# Fitting an antibody to a helix-turn-helix protein

The antibody Fv covers a largely helical surface of its target, a helix-turn-helix protein from Hyphomicrobiales. One helix presents two glutamates and an arginine, a short loop follows it, and a helix from later in the chain adds a hydrophobic patch. Every structure and every verdict on binding here comes from computation, with no experiment behind it.

Target sequence: MTPDQFASATLELQERGIIISGHGWRSDLAGKMGWSLQTVKNFEKGGTSRVETDYAIAALLSGVPPYPHQ

Starting antibody: VH: EVQLVQSGAEVKKPGSSVKVSCKASGYSLSNSSMSWVRQAPGQGLEWMGEILFTFNILYYAQKFQGRVTITADESTSTAYMELSSLRSEDTAVYYCARMIYSPSPDSLYWGQGTLVTVSS VL: NFMLTQPHSVSESPGKTVTISCTRSSGSISNAWVQWYQQRPGSAPTTVIYRNDDRPSGVPDRFSGSIDSSSNSASLTISGLKTEDEADYYCQSFDSSVRQGVFGGGTKLTVL

Residues are numbered sequentially along each chain. Each mutant is compared with the parent sequence, meaning the best design up to that point.

## 1. Heavy-chain S33Y

Is the S33Y mutant predicted to bind more strongly than the parent sequence, or more weakly? More weakly, so the edit is dropped.

Heavy-chain Ser33, in CDR-H1, only grazes target Glu12, and tyrosine makes no lasting target contact. The ring may be too bulky here, though the contacts alone do not explain the loss.

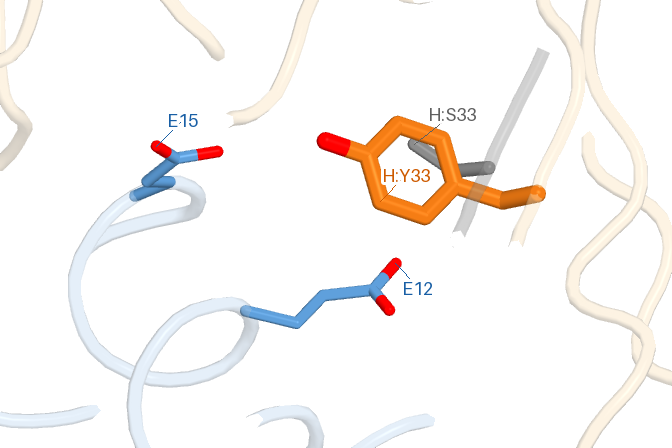
Heavy-chain S33Y near target Glu12 and Glu15, with the old side chain gray, the new one orange and target residues blue. Here and below, any dashes link polar atoms that lie close in one sampled model; a bond that most other predictions lack is treated as absent in the text.

## 2. Heavy-chain Y59D

Would Y59D be a gain or a loss for predicted binding? A loss, and tyrosine stays.

In CDR-H2, heavy-chain Tyr59 lies against target Arg16 and hydrogen-bonds to the backbone of target Leu61. Aspartate trades both contacts for a salt bridge to Arg16. Light-chain Arg99 picks up a bond to the Leu61 backbone but also sits near the like charge of Arg16. The new salt bridge apparently cannot replace what the ring provides.

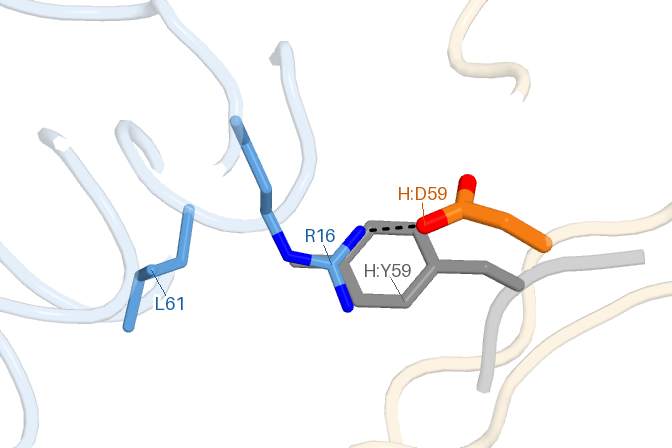
Heavy-chain Y59D with target Arg16 and Leu61.

## 3. Light-chain R99I

What does R99I do to modelled affinity? It raises it, and this mutant becomes the parent sequence.

Light-chain Arg99, in CDR-L3, touches target Ile18, Ser62 and Gly63 and hydrogen-bonds to the Leu60 backbone. Isoleucine instead rests against target Arg16 and Ile18. Light-chain Asn31 and Trp33 also gain backbone hydrogen bonds to target Ser21. An uncharged side chain may be a better neighbour for Arg16, at least in this sequence background.

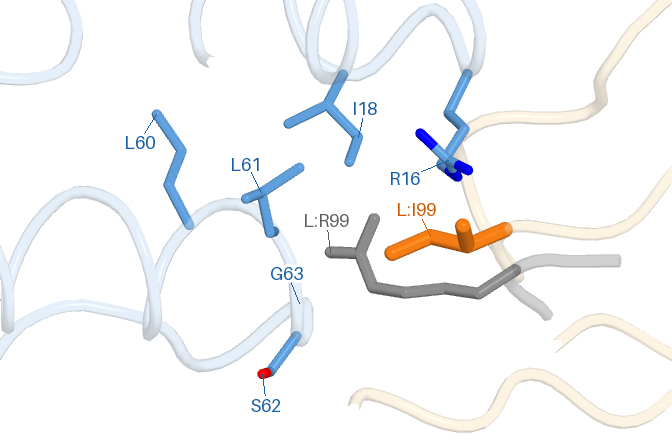
Light-chain R99I with target Arg16, Ile18 and Leu60 through Gly63.

## 4. Heavy-chain M99K and light-chain F94H/S96N

Is it true that heavy-chain M99K with light-chain F94H/S96N leaves binding unaffected? No, predicted binding rises, and all three edits carry forward.

Heavy-chain Met99, in CDR-H3, has no stable target contact, whereas lysine forms salt bridges with target Glu12 and Glu15, despite lying near Arg16. Heavy-chain Tyr101 gains a hydrogen bond to target Glu12 and contact with Ser8.

In CDR-L3, light-chain His94 keeps phenylalanine's contact with target Arg16 and adds packing and a hydrogen bond with Glu15. Light-chain Asn96 bonds to the target Gly17 backbone, as serine does. Charge pairing is a plausible source of the gain, but this mutant cannot separate the edits.

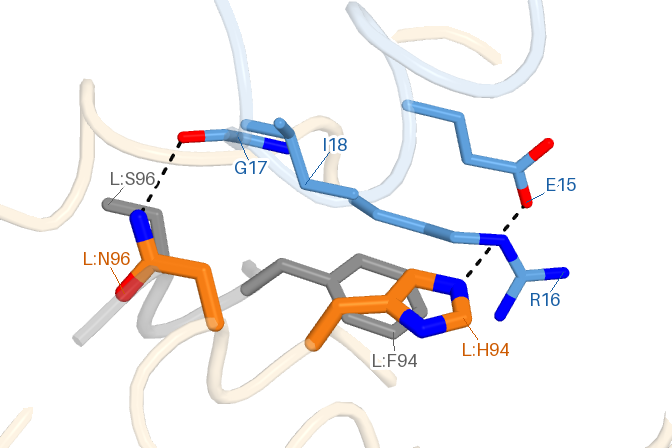
Light-chain F94H/S96N with target Glu15, Arg16, Gly17 and Ile18.

## 5. Light-chain G101T

Which better describes the G101T mutant, a stronger binder or a weaker one? Neither; it is predicted to bind about equally, so glycine stays.

Neither residue holds a target contact from this CDR-L3 position. Elsewhere, light-chain Gln35 gains a hydrogen bond to target Glu15 while heavy-chain Lys99 loses its packing there, with no evident net effect.

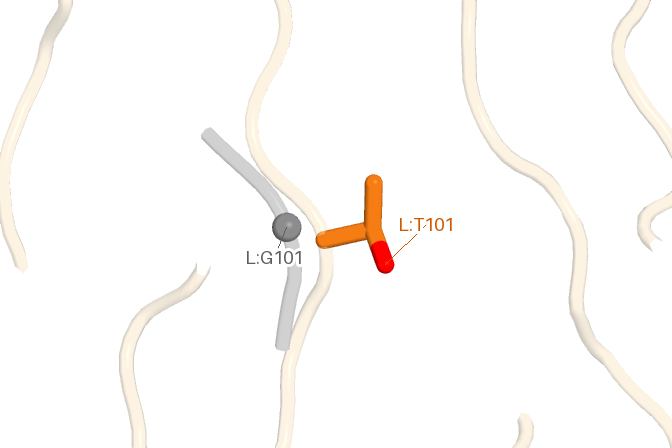
Light-chain G101T, with no target residue close enough to be drawn.

## 6. Light-chain W33R

Would W33R be a gain or a loss for binding? A large predicted loss, and the edit is discarded.

Light-chain Trp33, a framework residue, spreads across target Leu11, Gln14, Glu15 and Ser21. It hydrogen-bonds to Ser21 and, backbone to backbone, to Glu15. Arginine retains much of this and bonds to Gln14, but gives up the Leu11 contact and the Ser21 bond. Light-chain Arg51 loses contact with target Leu11 too. A flexible, charged chain seems a poor substitute for the broad indole ring.

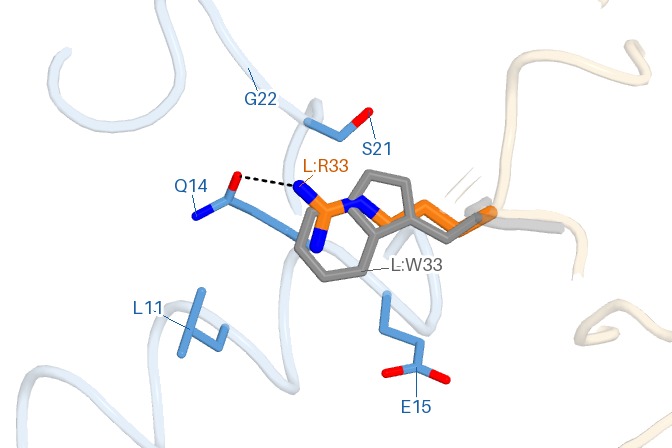
Light-chain W33R with target Leu11, Gln14, Glu15, Ser21 and Gly22.

## 7. Light-chain N96I

What does N96I do to computed affinity? Nothing meaningful, so the parent sequence stands.

Light-chain Asn96 touches target Gly17 and bonds to its backbone. Isoleucine contacts target Ile18 instead, while light-chain Ile99 loses its own contact with that residue. The exchange appears to be roughly even.

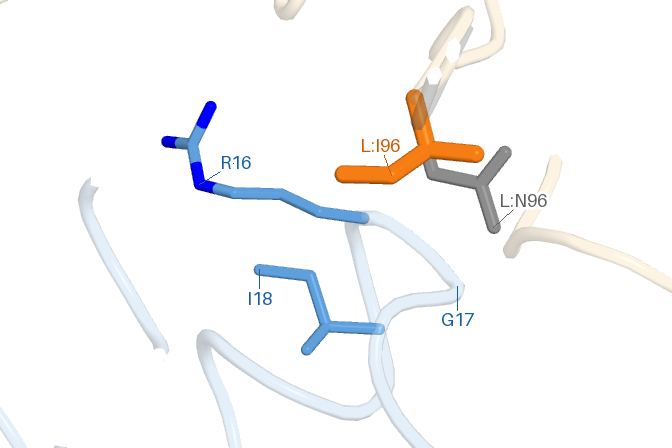
Light-chain N96I with target Arg16, Gly17 and Ile18.

## 8. Heavy-chain L52M/T54Y and light-chain W33T

Would heavy-chain L52M/T54Y with light-chain W33T leave binding unchanged? No, binding is expected to drop, and none of the edits is kept.

In CDR-H2, heavy-chain Met52 keeps leucine's contact with target Glu12 and adds Leu61. Heavy-chain Tyr54 keeps threonine's contact with target Gln5 and hydrogen-bonds to target Asp54 and the Met1 backbone. Light-chain Thr33, however, holds only target Glu15, giving up Leu11, Gln14 and Ser21. Losing tryptophan probably outweighs the added contacts, although the edits are not tested separately.

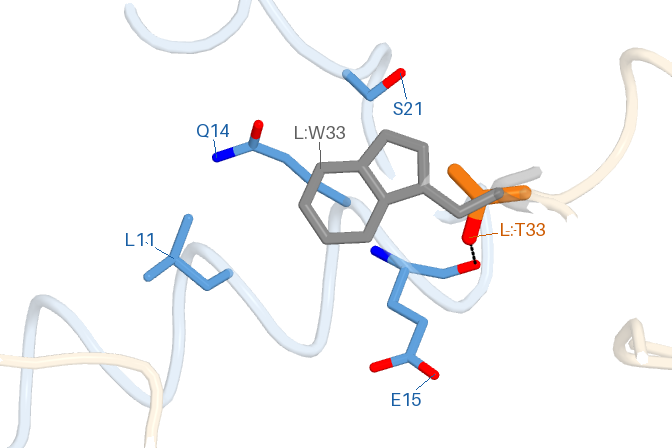
Light-chain W33T with target Leu11, Gln14, Glu15 and Ser21.

## 9. Heavy-chain T54H and light-chain N31Y/R51M

Does heavy-chain T54H with light-chain N31Y/R51M make a stronger binder or a weaker one? A weaker one, by prediction, so the parent sequence is retained.

Heavy-chain His54 adds a hydrogen bond to target Gln5, which threonine only rests against. In CDR-L1, light-chain Tyr31 merely brushes the target, like the asparagine it replaces. In CDR-L2, light-chain Arg51 packs against target Leu11, which methionine scarcely reaches. Heavy-chain Phe55 also loses target Ser8, and light-chain Asn96 loses its bond to target Gly17. These losses may matter, but no single edit can be blamed.

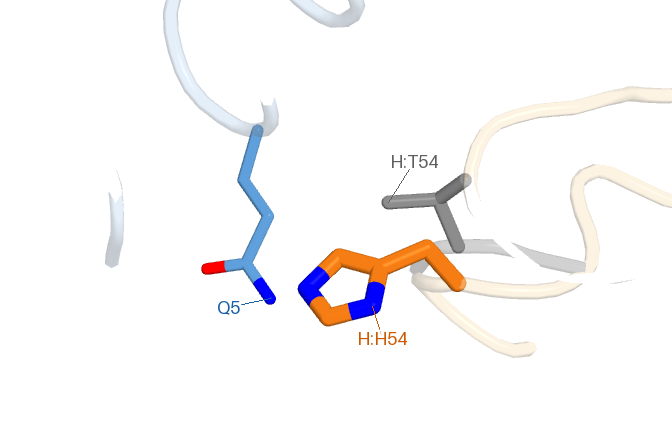
Heavy-chain T54H with target Gln5.

## 10. Light-chain H94N

Is H94N a gain or a loss for modelled binding? A large loss, and histidine stays.

Asparagine still touches target Glu15 and Arg16, but its hydrogen bond goes to the Glu15 backbone, whereas histidine's goes to the side chain. Light-chain Trp33 loses its bonds to target Glu15 and Ser21, and light-chain Ile99 loses target Ile18. This suggests that a ring at light-chain position 94 helps keep neighbouring residues seated.

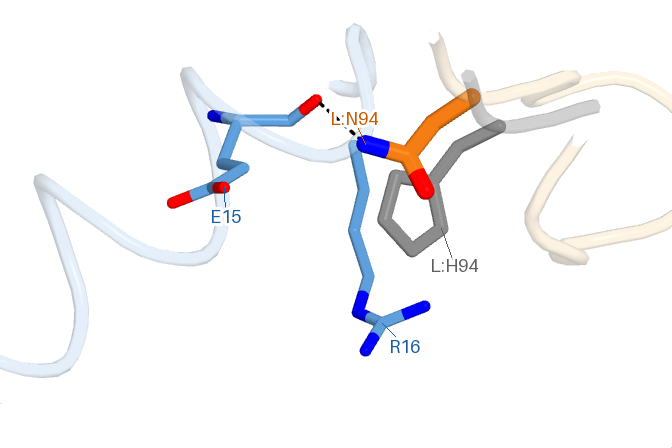
Light-chain H94N with target Glu15 and Arg16.

## 11. Light-chain N96S

How does N96S affect affinity? Predicted affinity holds steady, and asparagine is retained.

The restored serine still touches target Gly17 but lacks asparagine's hydrogen bond to its backbone. That bond seems dispensable, and S96N probably contributes little to mutant 4.

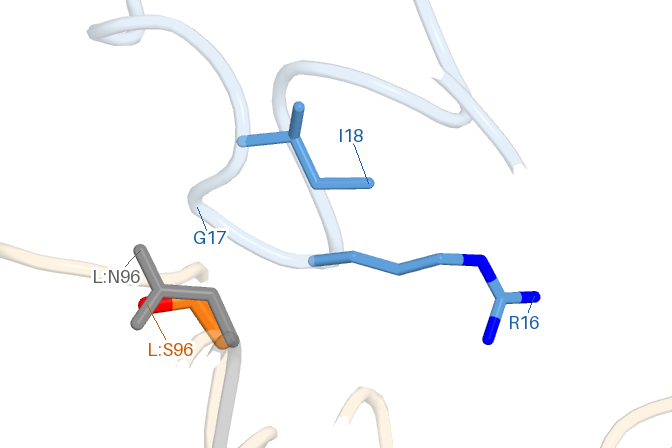
Light-chain N96S with target Arg16, Gly17 and Ile18.

## 12. Heavy-chain E50D

Is it true that E50D leaves binding unaffected? No, computed binding rises, and this mutant becomes the parent sequence.

Heavy-chain Glu50, in CDR-H2, forms a salt bridge with target Arg16 but lies close to the negative charge of target Glu12. Aspartate, one methylene shorter, keeps the bridge, packs against Arg16 and no longer crowds Glu12. The likely benefit is attraction preserved with less repulsion.

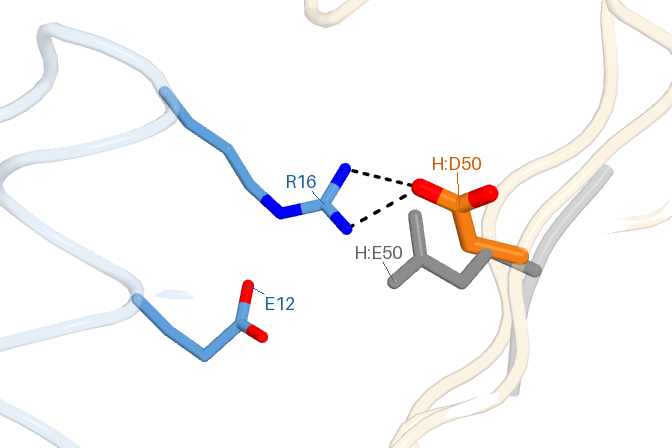
Heavy-chain E50D with target Glu12 and Arg16.

## 13. Light-chain W33S

Is the W33S mutant a stronger or a weaker binder than the parent sequence? It is predicted to be weaker, so tryptophan stays.

Serine preserves only the backbone hydrogen bond with target Glu15. Tryptophan's packing across target Leu11, Gln14, Glu15 and Ser21 disappears, along with its bond to Ser21, again pointing to the value of the large ring.

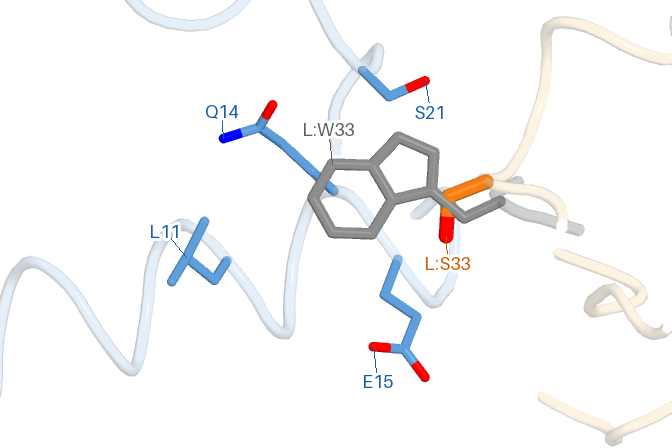
Light-chain W33S with target Leu11, Gln14, Glu15 and Ser21.

## 14. Light-chain N96V

Would N96V be a gain or a loss for predicted binding? Neither one, and the edit is not adopted.

Valine touches target Gly17, as asparagine does, and also reaches Ile18. Extra hydrophobic contact from this position seems to bring little benefit.

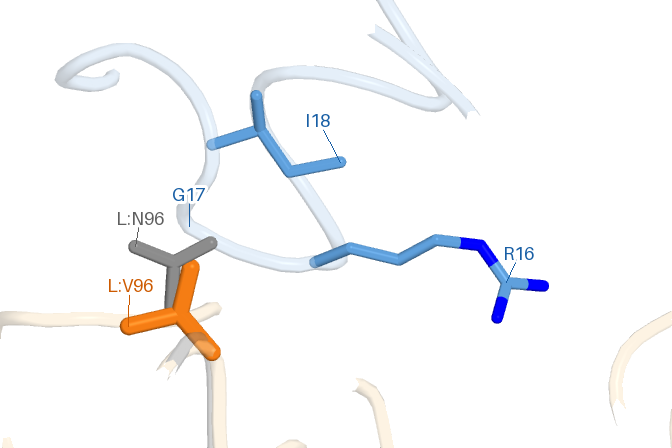
Light-chain N96V with target Arg16, Gly17 and Ile18.

## 15. Light-chain H94F/N96S/I99R

What does H94F/N96S/I99R do to expected affinity? Nothing appreciable, so the parent sequence stands.

Light-chain Phe94 keeps the contacts with target Glu15 and Arg16, and light-chain Ser96 keeps target Gly17. Light-chain Arg99 touches target Ser62 and Gly63 in place of Ile18.

These edits restore the entire starting light chain, which suggests that heavy-chain E50D/M99K is enough to sustain the improvement. The earlier benefit of light-chain R99I may therefore depend on its background.

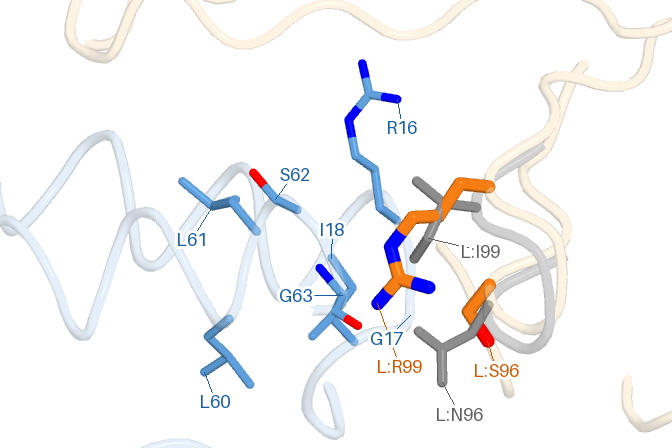
Light-chain N96S/I99R with target Arg16 through Ile18 and Leu60 through Gly63.

## What the predictions favor

The best design is mutant 12, which carries heavy-chain E50D/M99K and light-chain F94H/S96N/R99I. It is predicted to bind far better than the starting antibody, and its interface is modelled with confidence.

Final sequence: VH: EVQLVQSGAEVKKPGSSVKVSCKASGYSLSNSSMSWVRQAPGQGLEWMGDILFTFNILYYAQKFQGRVTITADESTSTAYMELSSLRSEDTAVYYCARKIYSPSPDSLYWGQGTLVTVSS VL: NFMLTQPHSVSESPGKTVTISCTRSSGSISNAWVQWYQQRPGSAPTTVIYRNDDRPSGVPDRFSGSIDSSSNSASLTISGLKTEDEADYYCQSHDNSVIQGVFGGGTKLTVL

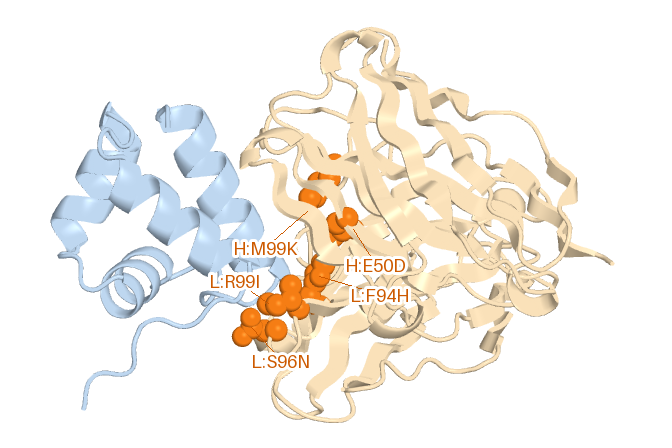
The whole final complex, with the target pale blue, the binder pale orange and side chains that differ from the start as orange spheres.

The predictions favor charges matched to the target in both sign and reach: lysine at heavy-chain position 99 for target Glu12 and Glu15, and the short aspartate at heavy-chain position 50 for target Arg16.

Around those charges they favor rings. Light-chain Trp33 spans target Leu11, Gln14, Glu15 and Ser21, and heavy-chain Tyr59 links target Arg16 and Leu61. Histidine, or apparently phenylalanine, suits light-chain position 94. Heavy-chain Phe55 and Ile57 cover the patch around target Leu61, though neither is tested by an edit.

Light-chain position 96 accepts serine, asparagine, valine or isoleucine about equally. The changes to avoid are putting tyrosine at heavy-chain position 33, replacing light-chain Trp33, and trading the ring at heavy-chain position 59 or light-chain position 94 for a small polar side chain, even one that offers a new salt bridge or hydrogen bond.